Student: How does a small protein grip a site that combines a strand edge, whose backbone needs hydrogen-bond partners, with greasy side chains and nearby positive charges? That is the problem posed by this target, a universal stress protein family member from Actinomycetes.

The target sequence: MAGRIVVGVDGSEPSLKALTWAAGQAALTGDSLRAVIAWEYPASWTTAPGVPPDFNPELLAEQILDESLAKALDPAVAAGVTRTVVSGNPAQALIDQAEGASLLVVGDRGHSGFKAAVLGSVSTRVAQHAPCPVVVVRGA

The starting minibinder, 63 residues long: EEEELFVYAQLFLNPGGLNPVIYISEDAPEEKSYEIFNRIIAIFRRLRERYRERRRERRRERQ

Predicted structure:
Amino acid sequence: MAGRIVVGVDGSEPSLKALTWAAGQAALTGDSLRAVIAWEYPASWTTAPGVPPDFNPELLAEQILDESLAKALDPAVAAGVTRTVVSGNPAQALIDQAEGASLLVVGDRGHSGFKAAVLGSVSTRVAQHAPCPVVVVRGA
Amino acid sequence: EEEELFVYAQLFLNPGGLNPVIYISEDAPEEKSYEIFNRIIAIFRRLRERYRERRRERRRERQ
Repeated sequence: MAGRIVVGVDGSEPSLKALTWAAGQAALTGDSLRAVIAWEYPASWTTAPGVPPDFNPELLAEQILDESLAKALDPAVAAGVTRTVVSGNPAQALIDQAEGASLLVVGDRGHSGFKAAVLGSVSTRVAQHAPCPVVVVRGA
Repeated sequence: EEEELFVYAQLFLNPGGLNPVIYISEDAPEEKSYEIFNRIIAIFRRLRERYRERRRERRRERQ
């Protein structure tokens, strides 16, 4: 049976690098690829500038995921990726999605602002708690 | 020894058993990164299978 590779996406450059790497590995092994983005709903988010009053964070997350796939992958490859949008803490969402997976792939940082040599909080939690092997794609 | 500069691994013992974390530099040659990763993961999968078998054997021995 072909396995499942899960990759975490947040629209950042490190996550795009992780997405590209994960797709290459999936192609080599025949595993399916699932791209996961997590969102959290702050109380005031619906009134944020640039978001229509009837727009929700889930739909924004879907757009970020679609844009990330288009940036990181050829269209034919992107069409084969399973898109998963979940609500909740990003690290916990990835750990949950990794249950039963062959591999979990993440970037070394998101929008954390830490220096390049320091892993982000998401990648650190995933590395320590994931139920399957983890790849961290390190960037500059 | 260029491969050592681009890829390294840590091993964690999580509730699900032995679990490798492999760090791959984005600067790594793409084909080499997949080759090295797949070699490492094959080794850890064999180790995980042996670890799980030993735990199962120990449970049977205890009754």

Tutor: Everything said here about structures and binding comes from computational prediction, not measurement. The starting binder lays a strand alongside the target's Val134 to Arg138 and rests a helix against its Trp21 and Gln25. Each round makes replacements in the best binder so far, called the reference, and they carry forward only if they improve on it.

Student: What does Phe12Leu do? The binder's phenylalanine lies against target Ala127 and Gln128.

Tutor: The rank is about the same, so the reference stands. Leucine finds no steady partner, binder Tyr8 leaves target Arg138, and binder Asn19 loses its hydrogen bond to target Cys132. The ring seems to contribute little.

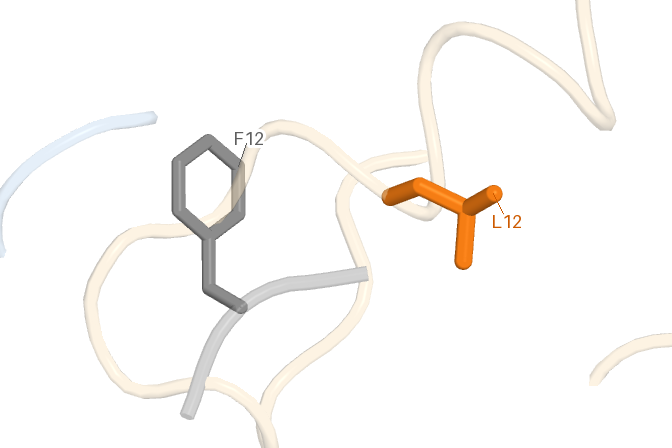
Phe12Leu, with the old binder laid onto the new pose, the old side chain gray and the new orange; target residues, blue elsewhere, are too distant to draw. Only one of the repeated predictions is pictured each time, with dashes for its possible hydrogen bonds; the text counts only contacts that most of the models share.

Student: And Pro20Leu? This strand proline touches target Pro133 and pairs its backbone with target Val134.

Tutor: Predicted binding is stronger, and Leu20 enters the reference. The backbone pairing stays, although packing against target Pro133 and Cys132 goes, as does binder Tyr8's contact. The contacts do not explain the gain; perhaps the strand benefits from shedding proline's rigid ring.

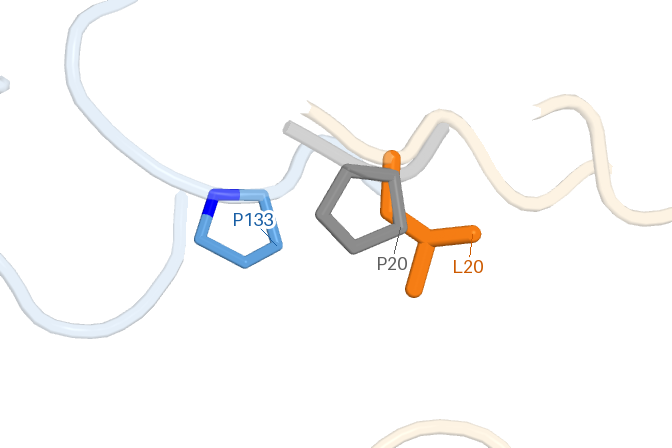
Pro20Leu beside target Pro133.

Student: Glu26Asp shortens a loop residue that forms a salt bridge with target Lys17, touches target Arg138 and Gly139, and hydrogen-bonds to the target backbone at Arg138 and Ala140. What follows?

Tutor: The design ranks about level, and Glu26 stays. Aspartate keeps all those interactions, suggesting that either length places the negative charge adequately.

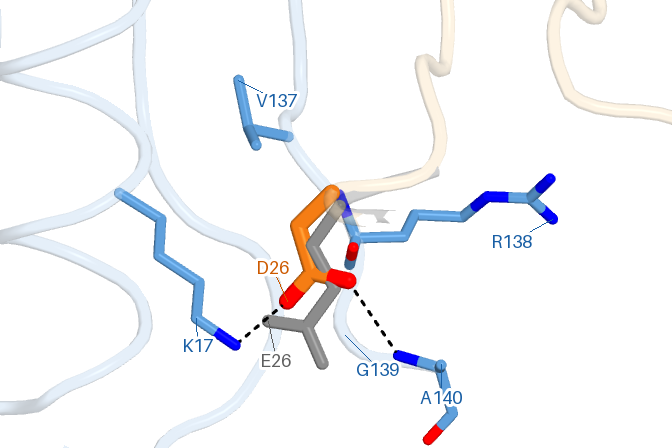
Glu26Asp with target Lys17, Arg138, Gly139 and Ala140.

Student: What about Asn19Tyr? The strand asparagine hydrogen-bonds to the target backbone at Ala130 and Cys132.

Tutor: It ranks lower and is dropped. Tyrosine only grazes Ala130, those bonds vanish, and binder Glu26 stops packing against target Arg138. A compact amide probably fits these backbone groups in a way that a bulky ring cannot.

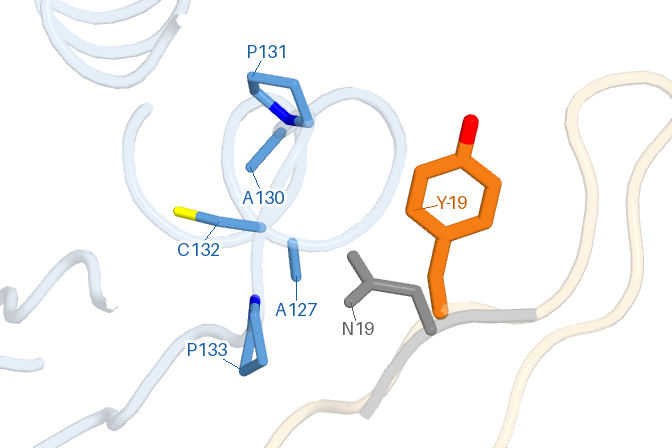
Asn19Tyr near target Ala127 and Ala130 through Pro133.

Student: Glu30Tyr alters a helix residue that just brushes target Thr20. How does it fare?

Tutor: Predicted binding is essentially unchanged, so Glu30 remains. Tyrosine settles against target Thr20 and Trp21, while binder Glu26 loses its bond to target Ala140. The gain and loss may cancel.

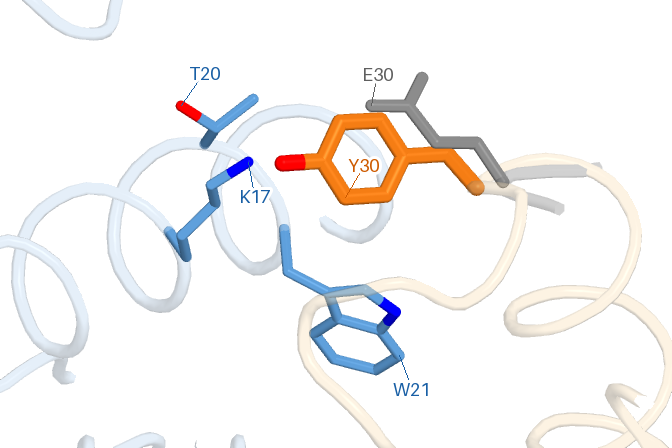
Glu30Tyr with target Lys17, Thr20 and Trp21.

Student: And Gly16His, at a loop position with no steady target contact?

Tutor: It is predicted to stabilize the complex and joins the reference. Histidine hydrogen-bonds to the backbone of target His129 and leans on target Pro131, plausibly giving the binder's loop an extra anchor.

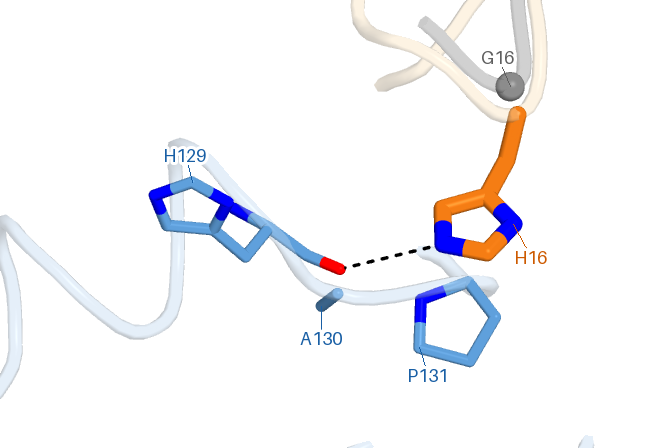
Gly16His beside target His129, Ala130 and Pro131.

Student: What happens with Ile24Glu? The isoleucine nestles against target Trp21 and Val135, while its backbone pairs with target Val136 and Arg138.

Tutor: Predicted binding is far weaker, so Ile24 stays. Glutamate retains the backbone pairing and the Trp21 contact but loses Val135. Pulling a charged group out of water into this greasy spot is probably costly.

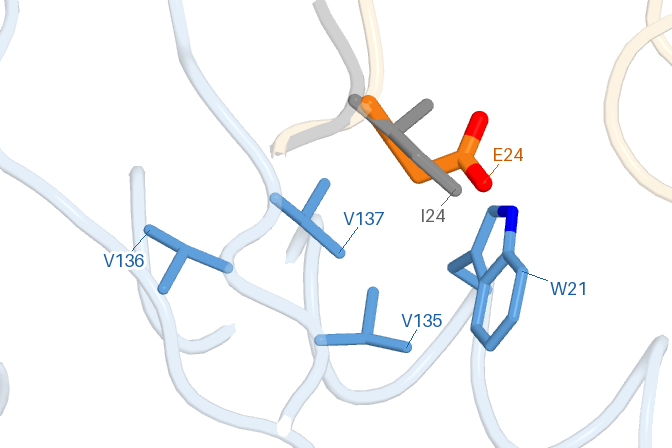
Ile24Glu with target Trp21 and Val135 through Val137.

Student: How about Leu20Met? The leucine's only steady contact is its backbone pairing with target Val134.

Tutor: The two are comparable by the score, and Leu20 is kept. The pairing persists, and binder Ile22 now touches target Val135. This fits the idea that position 20 mainly needs a residue comfortable in a strand.

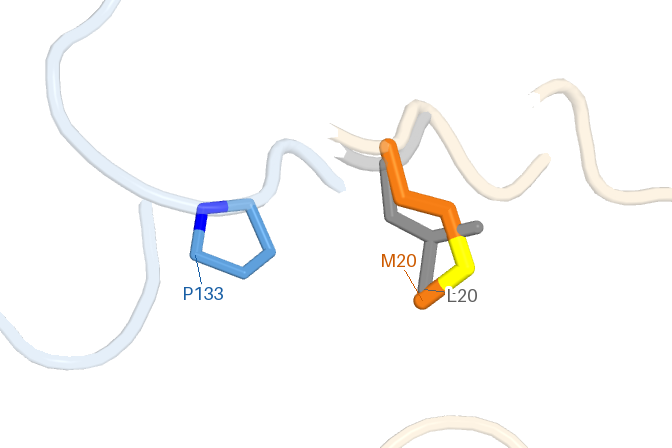
Leu20Met beside target Pro133.

Student: Consider Glu26Val + Tyr34Asn + Phe44Met. Glu26 holds target Lys17 and Arg138 through Ala140. On the binder's helix, Tyr34 hydrogen-bonds to target Trp21's backbone and covers target Trp21, Gly24, Gln25 and Leu28, while Phe44 meets target Pro133.

Tutor: This ranks far lower and is discarded. The binder cannot be placed reliably, so its new contacts are unknown. Losing a salt bridge and aromatic packing together could be responsible, but no single replacement can be blamed.

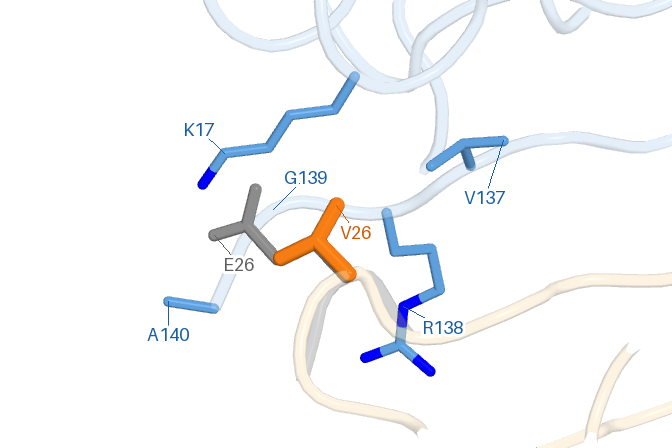
Glu26Val with target Lys17 and Val137 through Ala140.

Student: What of His16Gly + Asn19Gln + Glu26Gly? His16 and Asn19 grip the target loop from His129 to Cys132, and Glu26 supplies the salt bridge.

Tutor: The combination is inferior by the score, and the reference holds. Gly16 has no steady partner, Gln19 bonds only to target Cys132, and Gly26 keeps just its backbone pairing with target Arg138. Binder Asn14 also loses its bond to target Ala130. Undoing the helpful histidine probably accounts for some of the decline.

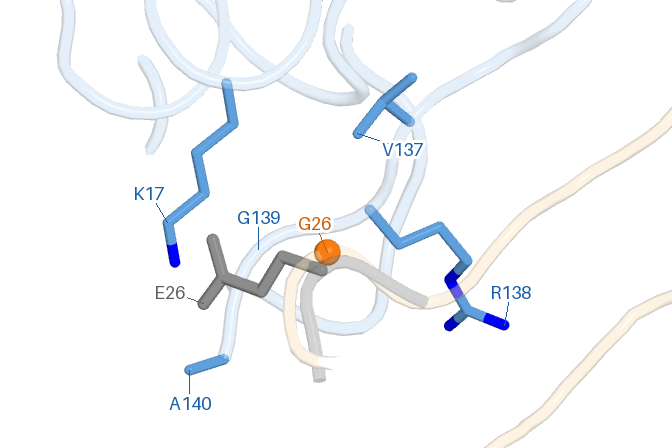
Glu26Gly with target Lys17 and Val137 through Ala140.

Student: And Leu20Asp + Ile41Trp + Arg45Asn? Leu20 pairs with target Val134; on the helix, Ile41 rests on target Pro133 and Arg45 skims target Ser102.

Tutor: Predicted binding is much weaker, and none is kept. No dependable bound arrangement emerges. Aspartate generally suits strands poorly, and tryptophan might crowd Pro133, but their effects cannot be separated here.

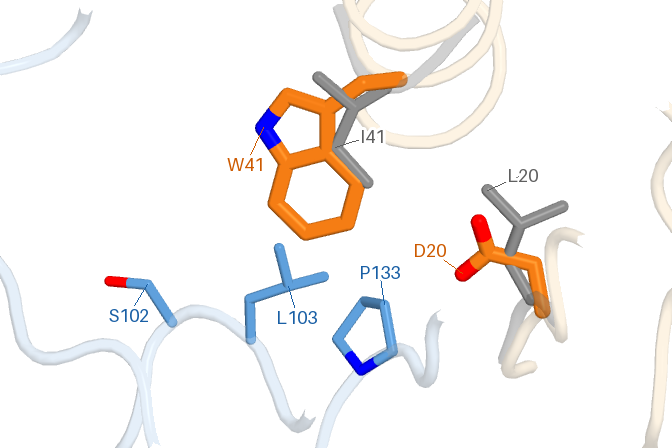
Ile41Trp and Leu20Asp near target Ser102, Leu103 and Pro133.

Student: Ile24Thr returns to the strand residue that sits against target Trp21 and Val135. What is the result?

Tutor: It is predicted to destabilize the complex, so isoleucine remains. Threonine touches Trp21 and hydrogen-bonds to the target backbone at Val136 and Arg138, but misses Val135. Like glutamate, it appears to lack the necessary nonpolar bulk, though being uncharged may make its penalty smaller.

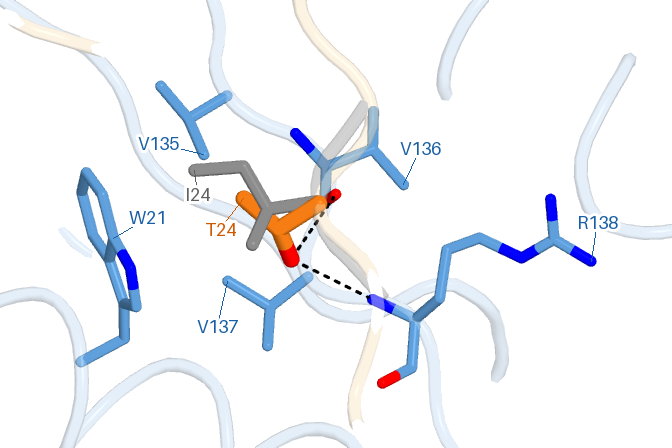
Ile24Thr with target Trp21 and Val135 through Arg138.

Student: What about Ile22Val? This isoleucine pairs its backbone with target Val134 and Val136.

Tutor: The design ranks higher and becomes the reference. Valine makes the same backbone bonds, so the contacts offer no explanation. Its smaller branched side chain may simply fit the paired strands more easily.

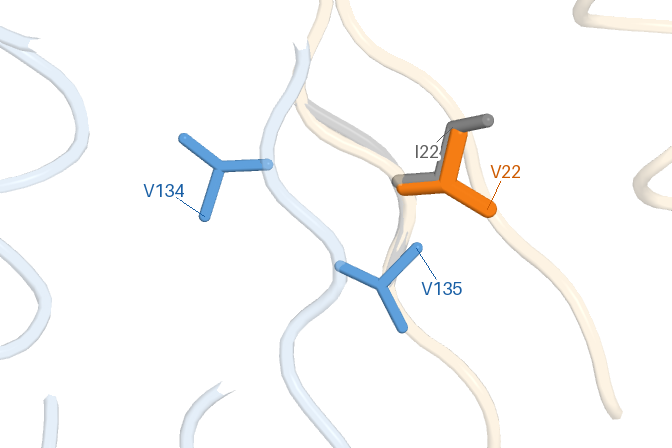
Ile22Val beside target Val134 and Val135.

Student: How does Phe12Leu fare in this reference, where the ring contacts target Ala127?

Tutor: Again the rank hardly moves, and Phe12 stays. Leucine makes only glancing contact with Ala127, which suggests that close packing here matters little.

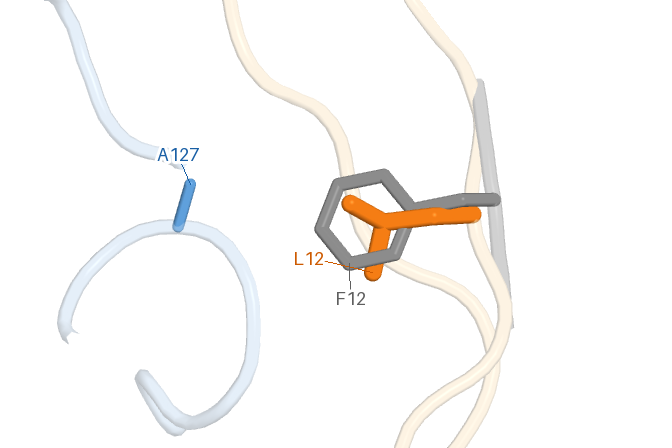
Phe12Leu beside target Ala127.

Student: Take Asn19Val + Ile24Asp + Tyr34His. Asn19 bonds to target Ala130 and Cys132, Ile24 meets target Trp21 and Val135, and Tyr34 lies along the target helix.

Tutor: The result is far inferior by the score and is set aside. Val19 merely brushes the asparagine's partners. Asp24 hydrogen-bonds to Trp21 and still pairs with target Val136, but loses target Val135 and Arg138. His34 keeps the helix packing, bonding to target Gln25 instead of Trp21. Binder Glu26's hold also loosens. Earlier single replacements make positions 19 and 24 plausible culprits, though this round isolates neither.

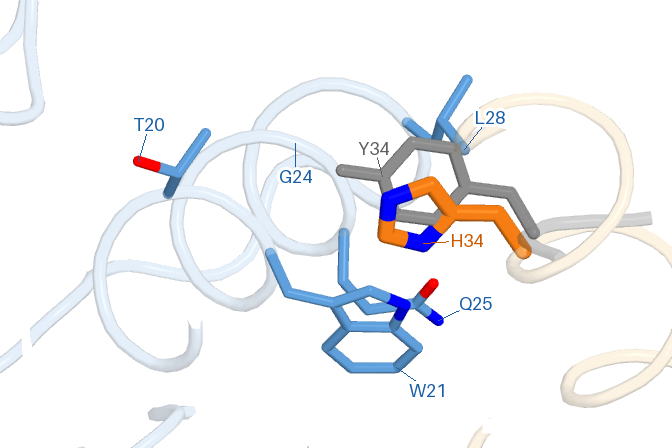
Tyr34His with target Trp21, Gly24, Gln25 and Leu28.

Student: And Asn14Phe + Asn19Tyr + Tyr34Asn? Loop residue Asn14 bonds to the target backbone at Gln128 and Ala130, while Asn19 and Tyr34 hold the target's loop and helix as before.

Tutor: It ranks far below the reference, which stays. The binder's placement is too uncertain to read contacts from. Asn19Tyr is already unfavorable alone, and removing another amide and the ring at position 34 may compound that.

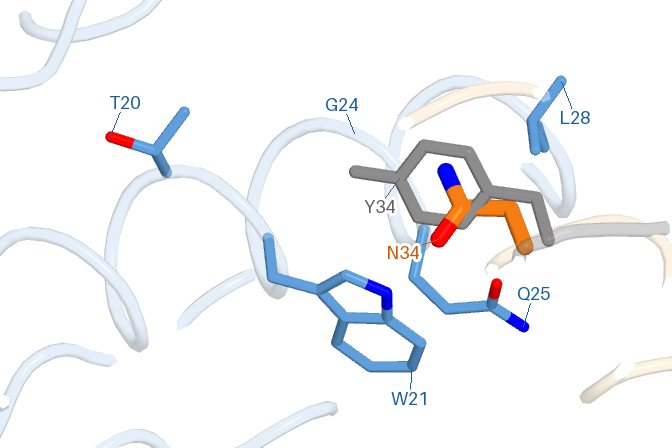
Tyr34Asn with target Trp21, Gly24, Gln25 and Leu28.

Student: Phe44Tyr adds a hydroxyl to the helix ring resting on target Pro133. Does that matter?

Tutor: Predicted binding is much the same, so Phe44 is retained. Tyrosine rests on Pro133 too, suggesting that the ring supplies the contact and the hydroxyl adds little.

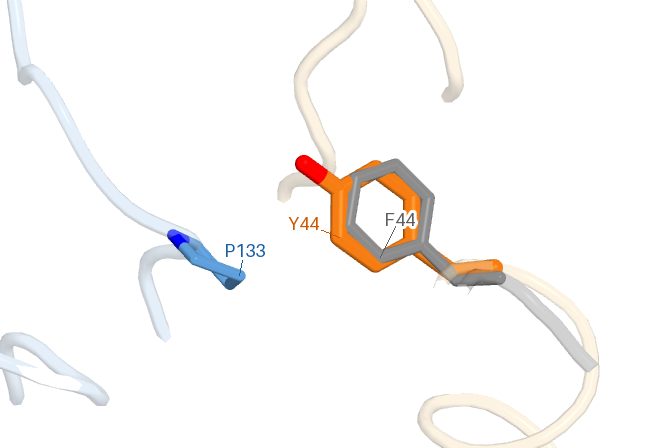
Phe44Tyr beside target Pro133.

Student: What about Pro15Glu + Glu30Leu + Glu53Arg? Loop residue Pro15 grazes target Gln128, and neither helix glutamate has a steady target contact in this reference.

Tutor: This design is superior by the score, and all three replacements carry forward. Glu15 hydrogen-bonds to target His129 and packs against it, Leu30 lightly touches target Trp21, and Arg53 has no steady partner. The His129 contact is a plausible contributor, but the credit belongs to the set.

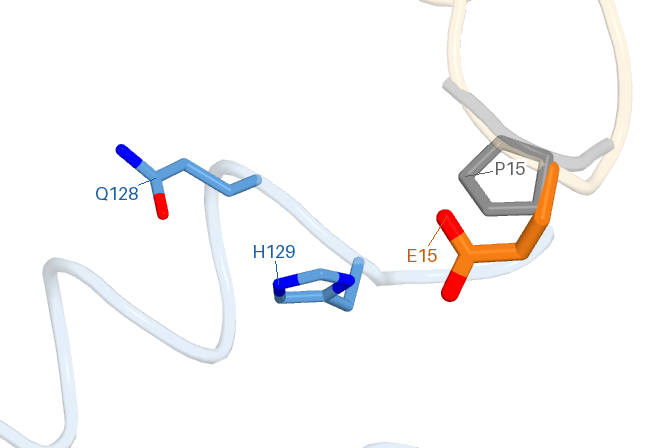
Pro15Glu with target Gln128 and His129.

Student: Which design comes out best overall?

Tutor: The one carrying Pro15Glu + Gly16His + Pro20Leu + Ile22Val + Glu30Leu + Glu53Arg. It ranks far higher than the start, and its interface is predicted with confidence.

Its sequence: EEEELFVYAQLFLNEHGLNLVVYISEDAPLEKSYEIFNRIIAIFRRLRERYRRRRRERRRERQ

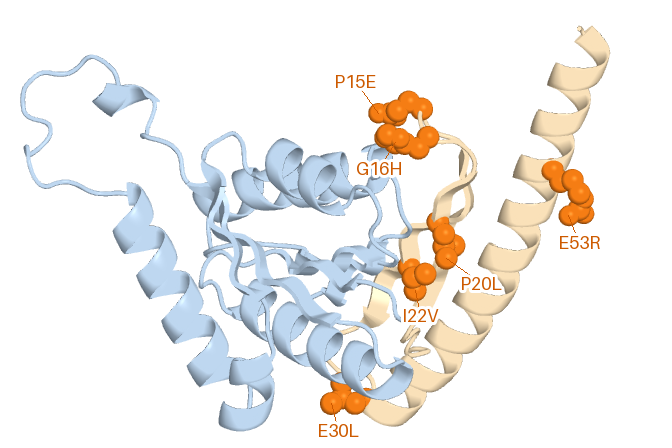
The whole final complex, with the target pale blue, the binder pale orange and side chains that differ from the start as orange spheres.

Student: So what does this target want from a binder?

Tutor: The predictions favor a strand that pairs with target Val134, Val136 and Arg138, with leucine or methionine at binder position 20, valine at 22, and a nonpolar isoleucine at 24 reaching target Trp21 and Val135. At one end, they favor hydrogen-bonding side chains facing the target loop: binder Asn14, His16, Asn19 and possibly Glu15. At the other, either acidic residue at binder position 26 can meet target Lys17.

The modelled binder helix completes the grip, with aromatic Tyr34 and Phe37 against the target helix and Ile41 and Phe44 on target Pro133, although their individual importance is not established. Binder positions 12 and 30 appear tolerant. The predictions argue against proline at 20, a bulky ring at 19, and polar or especially acidic side chains at 24.